# Mutating a minibinder against a cupin protein

The target is a cupin domain-containing protein from Actinotalea sp.: MRAFTIPSSPDQDSDSSGVTLDLLPGAMGASNVNVTHIAAGGTLGTHAPHHRQVFAVVSGRGRIQLVGGESYEIEAGMLVLWEAGEVHQTWATTEMTVVVMENLGVLDFAGRFPEIDLGATVGVADG

The starting design is a 63-residue minibinder: GSEIRVYLSRQDDDDDPDIERAAIVVVRRYDDGSVEVLSFAIYRMRKGDDDALRRYIREALRQ

The binder's first strand pairs with the target backbone at Thr20, Asp22, Leu24 and Ala27. Its second and third strands cover target Val33, Val35 and Val58, while its helix reaches target Asp13 and Val19. All structures and changes in binding described here are computed, and none has been checked by experiment.

Each mutant is made from, and compared with, the template, meaning the best design so far. Residues belong to the binder unless marked as the target's.

## The third strand and the strand pairing

Ser34→Thr alters a third-strand residue with no steady target contact. The predicted stability of the complex is about the same, and the template stays. Thr34 finds no lasting partner either, which may be why its extra methyl group matters so little.

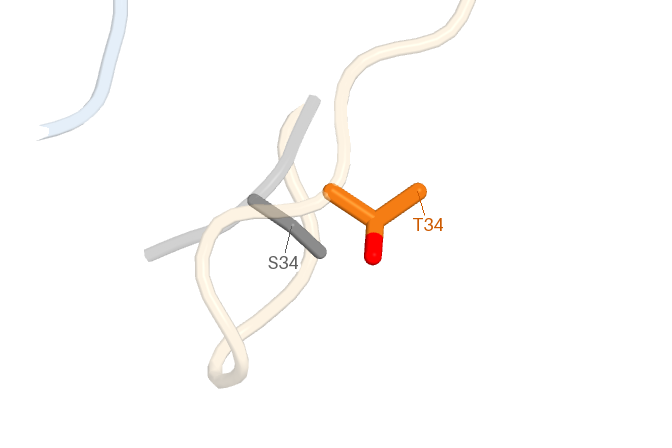
Ser34→Thr is shown with the old side chain gray and the new one orange; target residues, blue in close-ups, are too distant to appear here. Only one of the repeated predictions is pictured each time, with dashes for its possible hydrogen bonds; the text follows the consensus of the predictions, so the two can differ.

Val6→Glu changes a first-strand residue that rests against target Leu21 and forms backbone hydrogen bonds with target Thr20 and Asp22. The mutation is predicted to destabilize the complex and is dropped. Glu6 keeps those bonds but lies against target Val19, Leu21 and Asp11. A carboxylate is probably unwelcome between hydrophobic side chains and another negative charge.

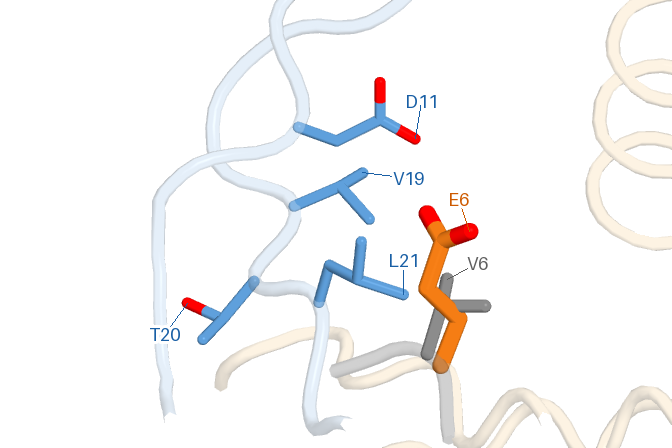
Val6→Glu is shown with target Asp11, Val19, Thr20 and Leu21.

Tyr7→Phe removes the hydroxyl from a residue that hydrogen-bonds to target Asp22 and lies across target Asp22, Leu24 and Val58. This is predicted to stabilize the complex, so Phe7 enters the template. The ring keeps its packing partners, and this largely hydrophobic patch may prefer it without a polar tip. Contacts also shift elsewhere and could contribute: Arg29 now bonds to the backbone of target Val58, and the Gly33 backbone to target Ser59.

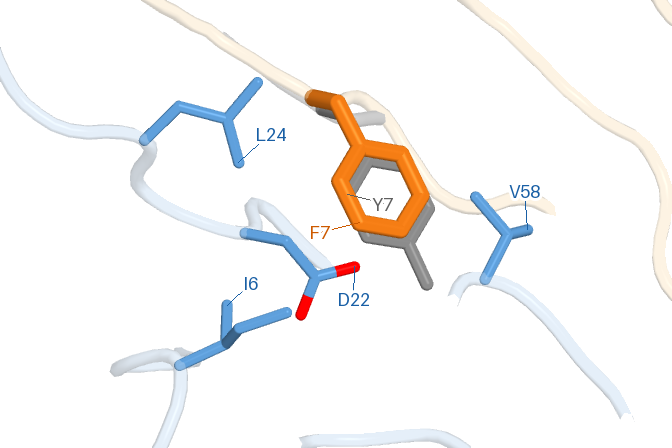
Tyr7→Phe appears beside target Ile6, Asp22, Leu24 and Val58.

## Across the sheet and helix

One mutant combines Leu8→Glu, Phe40→Val and Arg54→Val. Leu8 pairs through its backbone with target Asp22 and Leu24, Phe40 covers target Val33 and Asn34, and Arg54 on the helix grazes target Asp13. Together they leave predicted stability essentially unchanged and are not kept. Glu8 preserves the backbone bonds, Val40 still touches target Val33, and Val54 has no steady partner. Individual gains and losses could be cancelling.

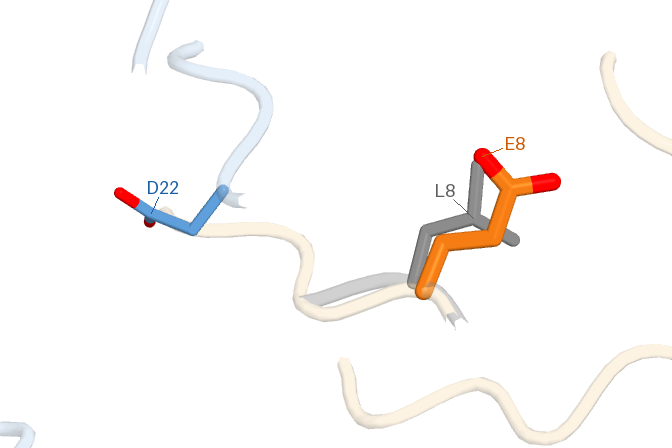
Leu8→Glu is drawn with target Asp22.

Phe40→Asn replaces the same third-strand ring over target Val33 and Asn34 with a small amide. The complex is predicted to be stabilized, and Asn40 is carried forward. It hydrogen-bonds to the backbone of target Val33, and Ser9 gains contact with target Leu24. The likely advantage is that an amide can satisfy a backbone polar group, which the phenylalanine and valine side chains cannot.

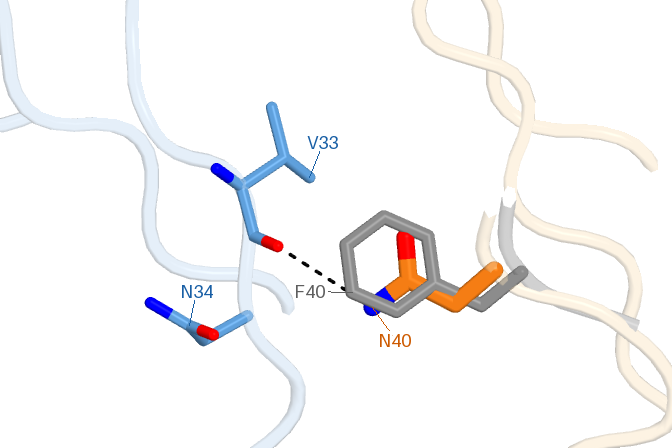
Phe40→Asn is shown next to target Val33 and Asn34.

## Along the first strand

Asp12→Ala trims a residue that touches target Met28 and shares a backbone bond with target Ala27. No appreciable change in stability is predicted, so Asp12 remains. Alanine keeps both interactions and adds a backbone bond to target Ala30, suggesting that the carboxylate is dispensable.

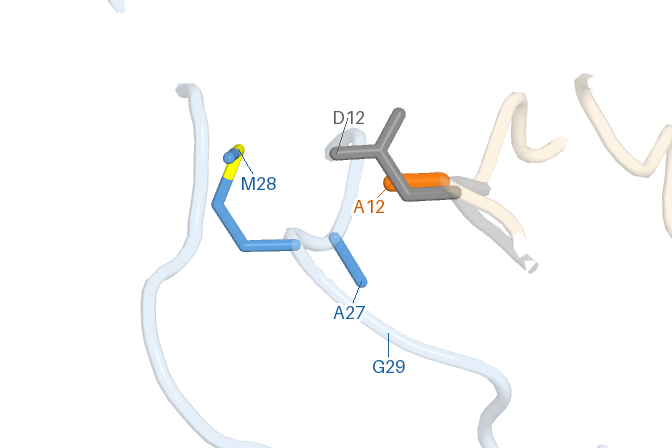
Asp12→Ala appears with target Ala27, Met28 and Gly29.

Ile4→Trp, Gln11→Ile and Ser34→Thr arrive together. Ile4 contacts target Val19 and pairs with target Thr20. Gln11 lies against target Ala27 and Ser31, bonding to the latter's backbone, while Ser34 only brushes target Glu95. The combination is predicted to stabilize the complex, and all three join the template. Trp4 adds a backbone bond to target Gly18, Ile11 trades the hydrogen bond for contact with target Met101, and Thr34 remains peripheral. Arg54 also gains a salt bridge to target Asp13. Added hydrophobic packing is a plausible cause, but this mutant alone cannot assign credit.

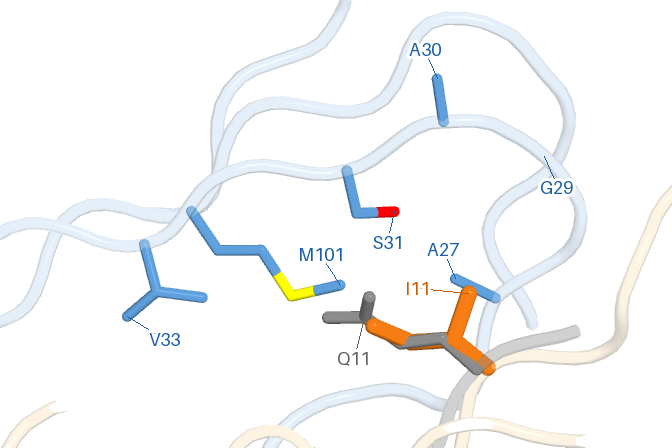
Gln11→Ile is shown among target residues including Ala27, Ser31, Val33 and Met101.

Ser9→Tyr enlarges a residue that sits against target Leu24 and Met101 and bonds to the backbone of target Pro25. It is predicted to destabilize the complex severely and is discarded. Tyr9 reaches target Ala27, Ser31 and Val33 as well, but loses the hydrogen bond, and Ile11 parts from target Met101. Despite its wider reach, the ring probably crowds a tight space.

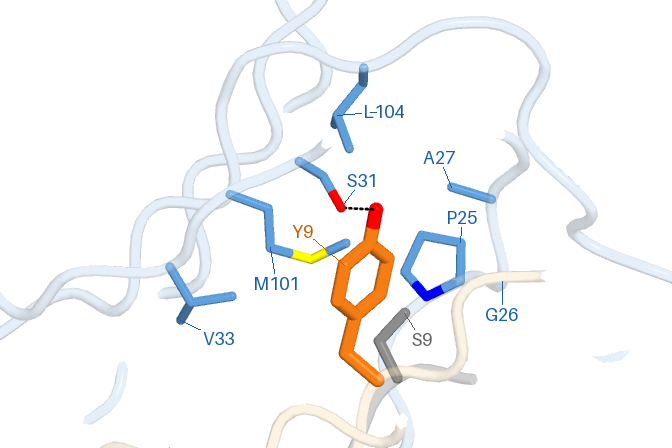
Ser9→Tyr is drawn with target neighbours including Pro25, Ala27, Ser31, Val33 and Met101.

Ser9→Ala removes the hydroxyl that bonds to target Pro25. Predicted stability holds roughly level, and the template keeps serine. Ala9 still fits against target Leu24 and Met101, although Ile11 again loses target Met101. Since alanine shares these losses with tyrosine, bulk is the likelier explanation for tyrosine's result.

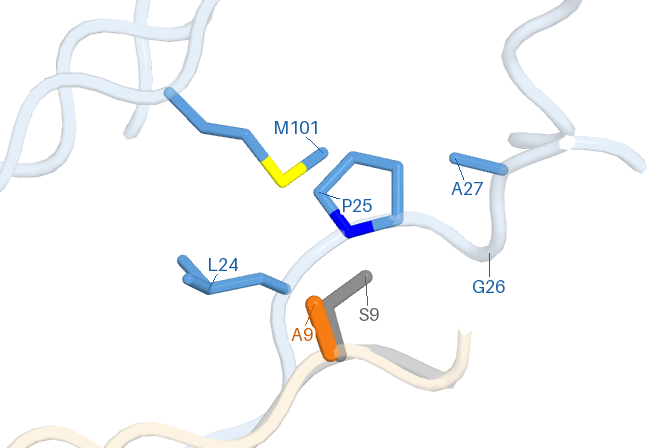
Ser9→Ala appears with target Leu24, Pro25, Gly26, Ala27 and Met101.

## The helix

Arg58→Ala deletes a side chain that forms a salt bridge with target Asp13. The effect on the complex is predicted to be neutral, and Arg58 stays. Ala58 makes no steady target contact. The bridge may be expendable because Arg54 engages the same aspartate.

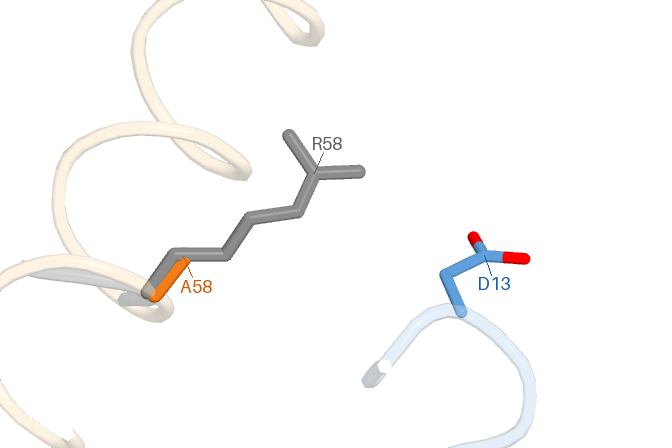
Arg58→Ala is shown with target Asp13.

## The first strand and its neighbours

Ile11→Leu moves the branch point of a side chain touching target Ala27, Ser31 and Met101. This is predicted to destabilize the complex, so isoleucine is retained. Leu11 misses target Met101, and both Asp12 and Asp14 lose hydrogen bonds to the backbone of target Gly29. The Ala9 mutant tolerates losing that methionine contact, so the cost here may come from leucine's shape unsettling the nearby bonds.

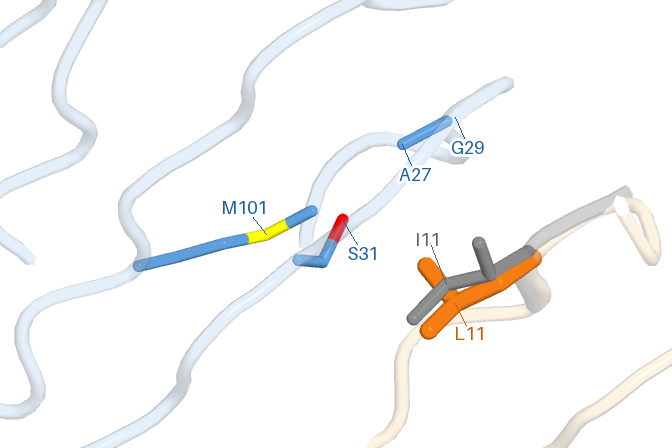
Ile11→Leu is drawn beside target Ala27, Gly29, Ser31 and Met101.

Val6→Arg, Ile11→Phe and Arg21→Tyr make up the next mutant. The Val6 side chain meets target Leu21, Ile11 meets target Ala27, Ser31 and Met101, and Arg21 on the second strand has no steady partner. The set is predicted to destabilize the complex greatly and is rejected. No reliable binding arrangement emerges, so contacts cannot explain the result. Charge at position 6 or bulk at position 11 could be responsible, but neither is isolated.

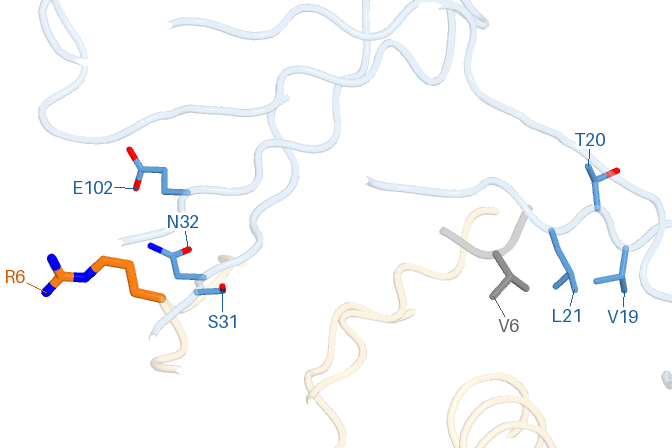
Val6→Arg, laid onto the template's pose, is shown near target Val19, Thr20, Leu21, Ser31, Asn32 and Glu102.

Asp12→Leu changes a residue that now pairs with target Ala27 and Gly29 while touching target Met28. The complex is predicted to be about as stable as before, and the template is unchanged. Leu12 reproduces all these contacts. As with alanine, the position seems to work mainly through its backbone.

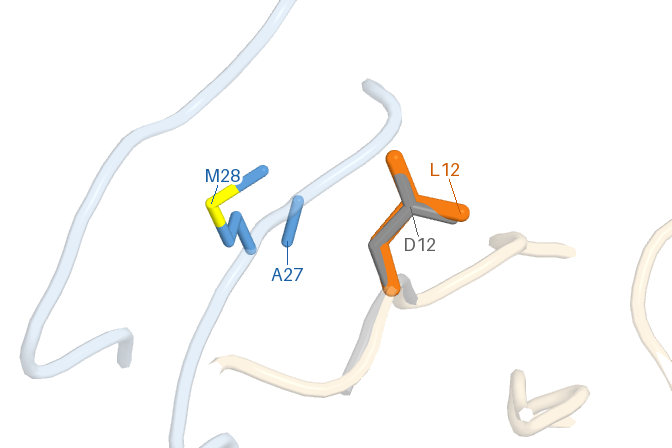
Asp12→Leu appears next to target Ala27 and Met28.

## The second and third strands

Val27→Ser puts a polar group at a second-strand position that only skims target Val58. Strong destabilization of the complex is predicted, and valine stays. Ser27 makes similarly faint contact, but Phe7 loses target Val99, and Arg29 loses target Val58 and Ser59. Direct contact does not explain the result; valine, a good strand former, may brace the sheet and position its neighbours.

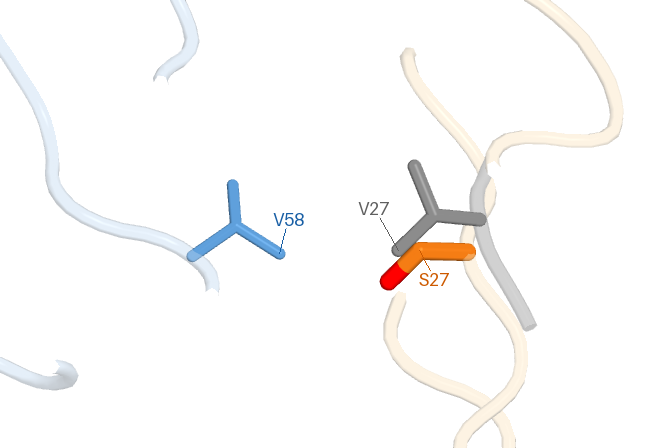
Val27→Ser is shown with target Val58.

Gly33→His adds a side chain where the third strand's backbone bonds to target Ser59. The mutation is predicted to destabilize the complex markedly and is left behind. His33 touches target Thr94 and Asp32 pairs with target Gly60, but the original bond disappears, Arg29 leaves target Ser59, and Val35 leaves target Val58. Glycine probably permits a close approach or backbone shape that histidine cannot match.

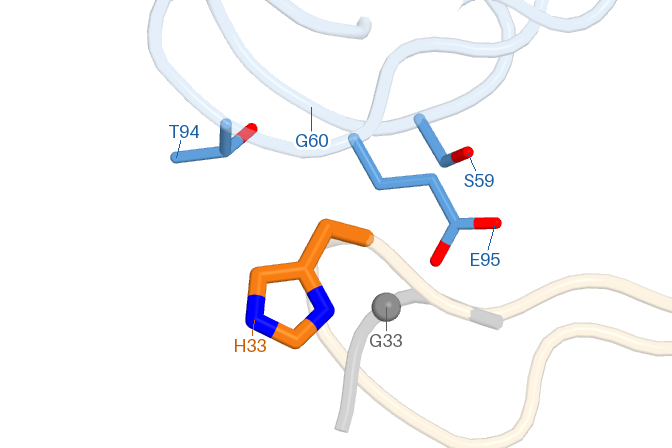
Gly33→His is drawn with target Ser59, Gly60, Thr94 and Glu95.

## The start of the first strand

Arg5→Glu, Val6→Ile and Phe7→Met alter consecutive residues. Arg5 forms a salt bridge with target Asp22, bonds to target Ser8 and touches target Thr20. Val6 rests on target Leu21, and Phe7 on target Asp22, Leu24, Val58 and Val99. Jointly they are predicted to destabilize the complex heavily, and none is kept. Ile6 and Met7 retain the old partners, whereas Glu5 loses them and brings a negative charge near target Asp22. Repulsion is a plausible cause, though the three effects cannot be separated.

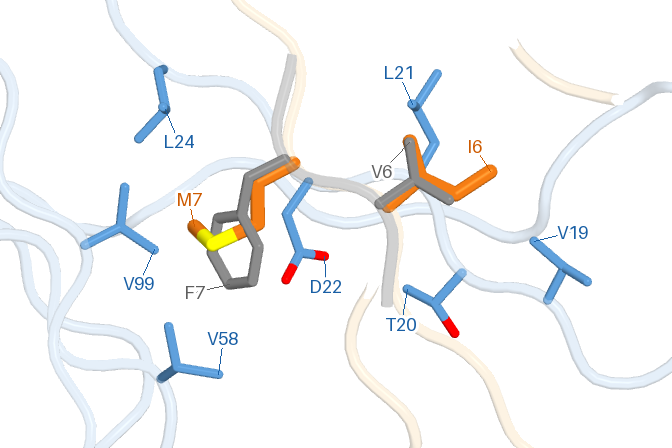
Phe7→Met and Val6→Ile appear with target residues including Val19, Leu21, Asp22, Leu24, Val58 and Val99.

Trp4→Ile restores the starting residue where tryptophan touches target Val19 and pairs with target Gly18 and Thr20. Predicted stability scarcely moves, so Trp4 remains. Ile4 makes the same contacts, suggesting that the large ring is unnecessary. Since Ser34→Thr is also neutral on the starting design, Gln11→Ile is the likeliest source of their shared gain.

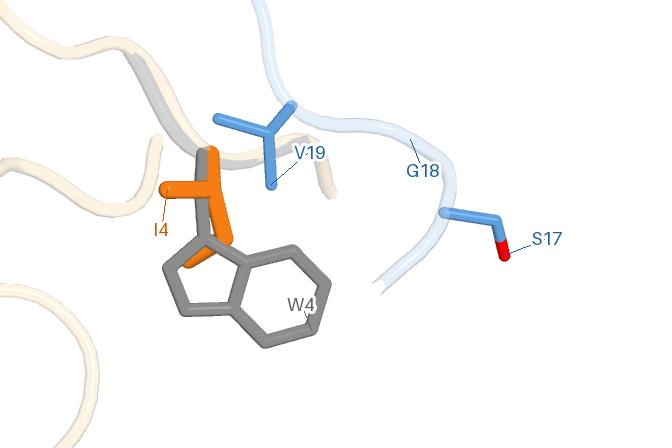
Trp4→Ile is shown beside target Ser17, Gly18 and Val19.

## The whole interface

The best design carries Ile4→Trp, Tyr7→Phe, Gln11→Ile, Ser34→Thr and Phe40→Asn, which together are predicted to stabilize the complex greatly relative to the start.

Its sequence is: GSEWRVFLSRIDDDDDPDIERAAIVVVRRYDDGTVEVLSNAIYRMRKGDDDALRRYIREALRQ

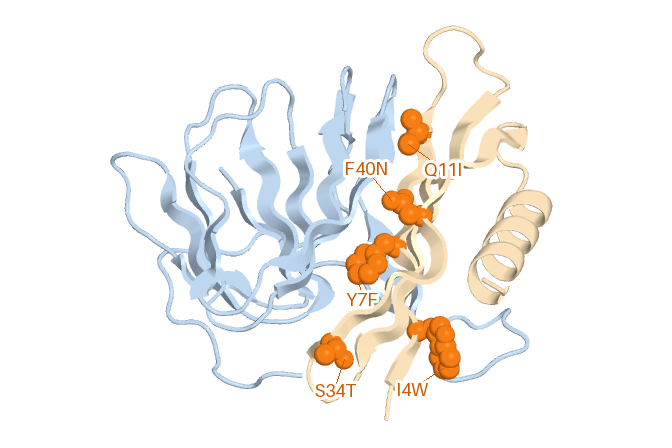
The final complex is shown with the target pale blue, the binder pale orange and the side chains that differ from the start as orange spheres.

Against this target, the predictions favor a strand that pairs through its backbone from binder position 4 to 12. Along it, they favor compact, hydrophobic Val6, phenylalanine over tyrosine at 7, a small residue at 9, and isoleucine at 11. Arg5 complements target Asp22, although its contribution is never isolated. Beyond that strand, they favor Val27 as likely support for the sheet, Gly33 beside target Ser59, and Asn40 bonding to the backbone of target Val33. Positions 4, 12, 34 and 58 tolerate the substitutions tried.

The predictions argue against negative charge near target Asp11 and probably target Asp22, bulky side chains at binder positions 9 and 33, leucine at 11, and serine at 27.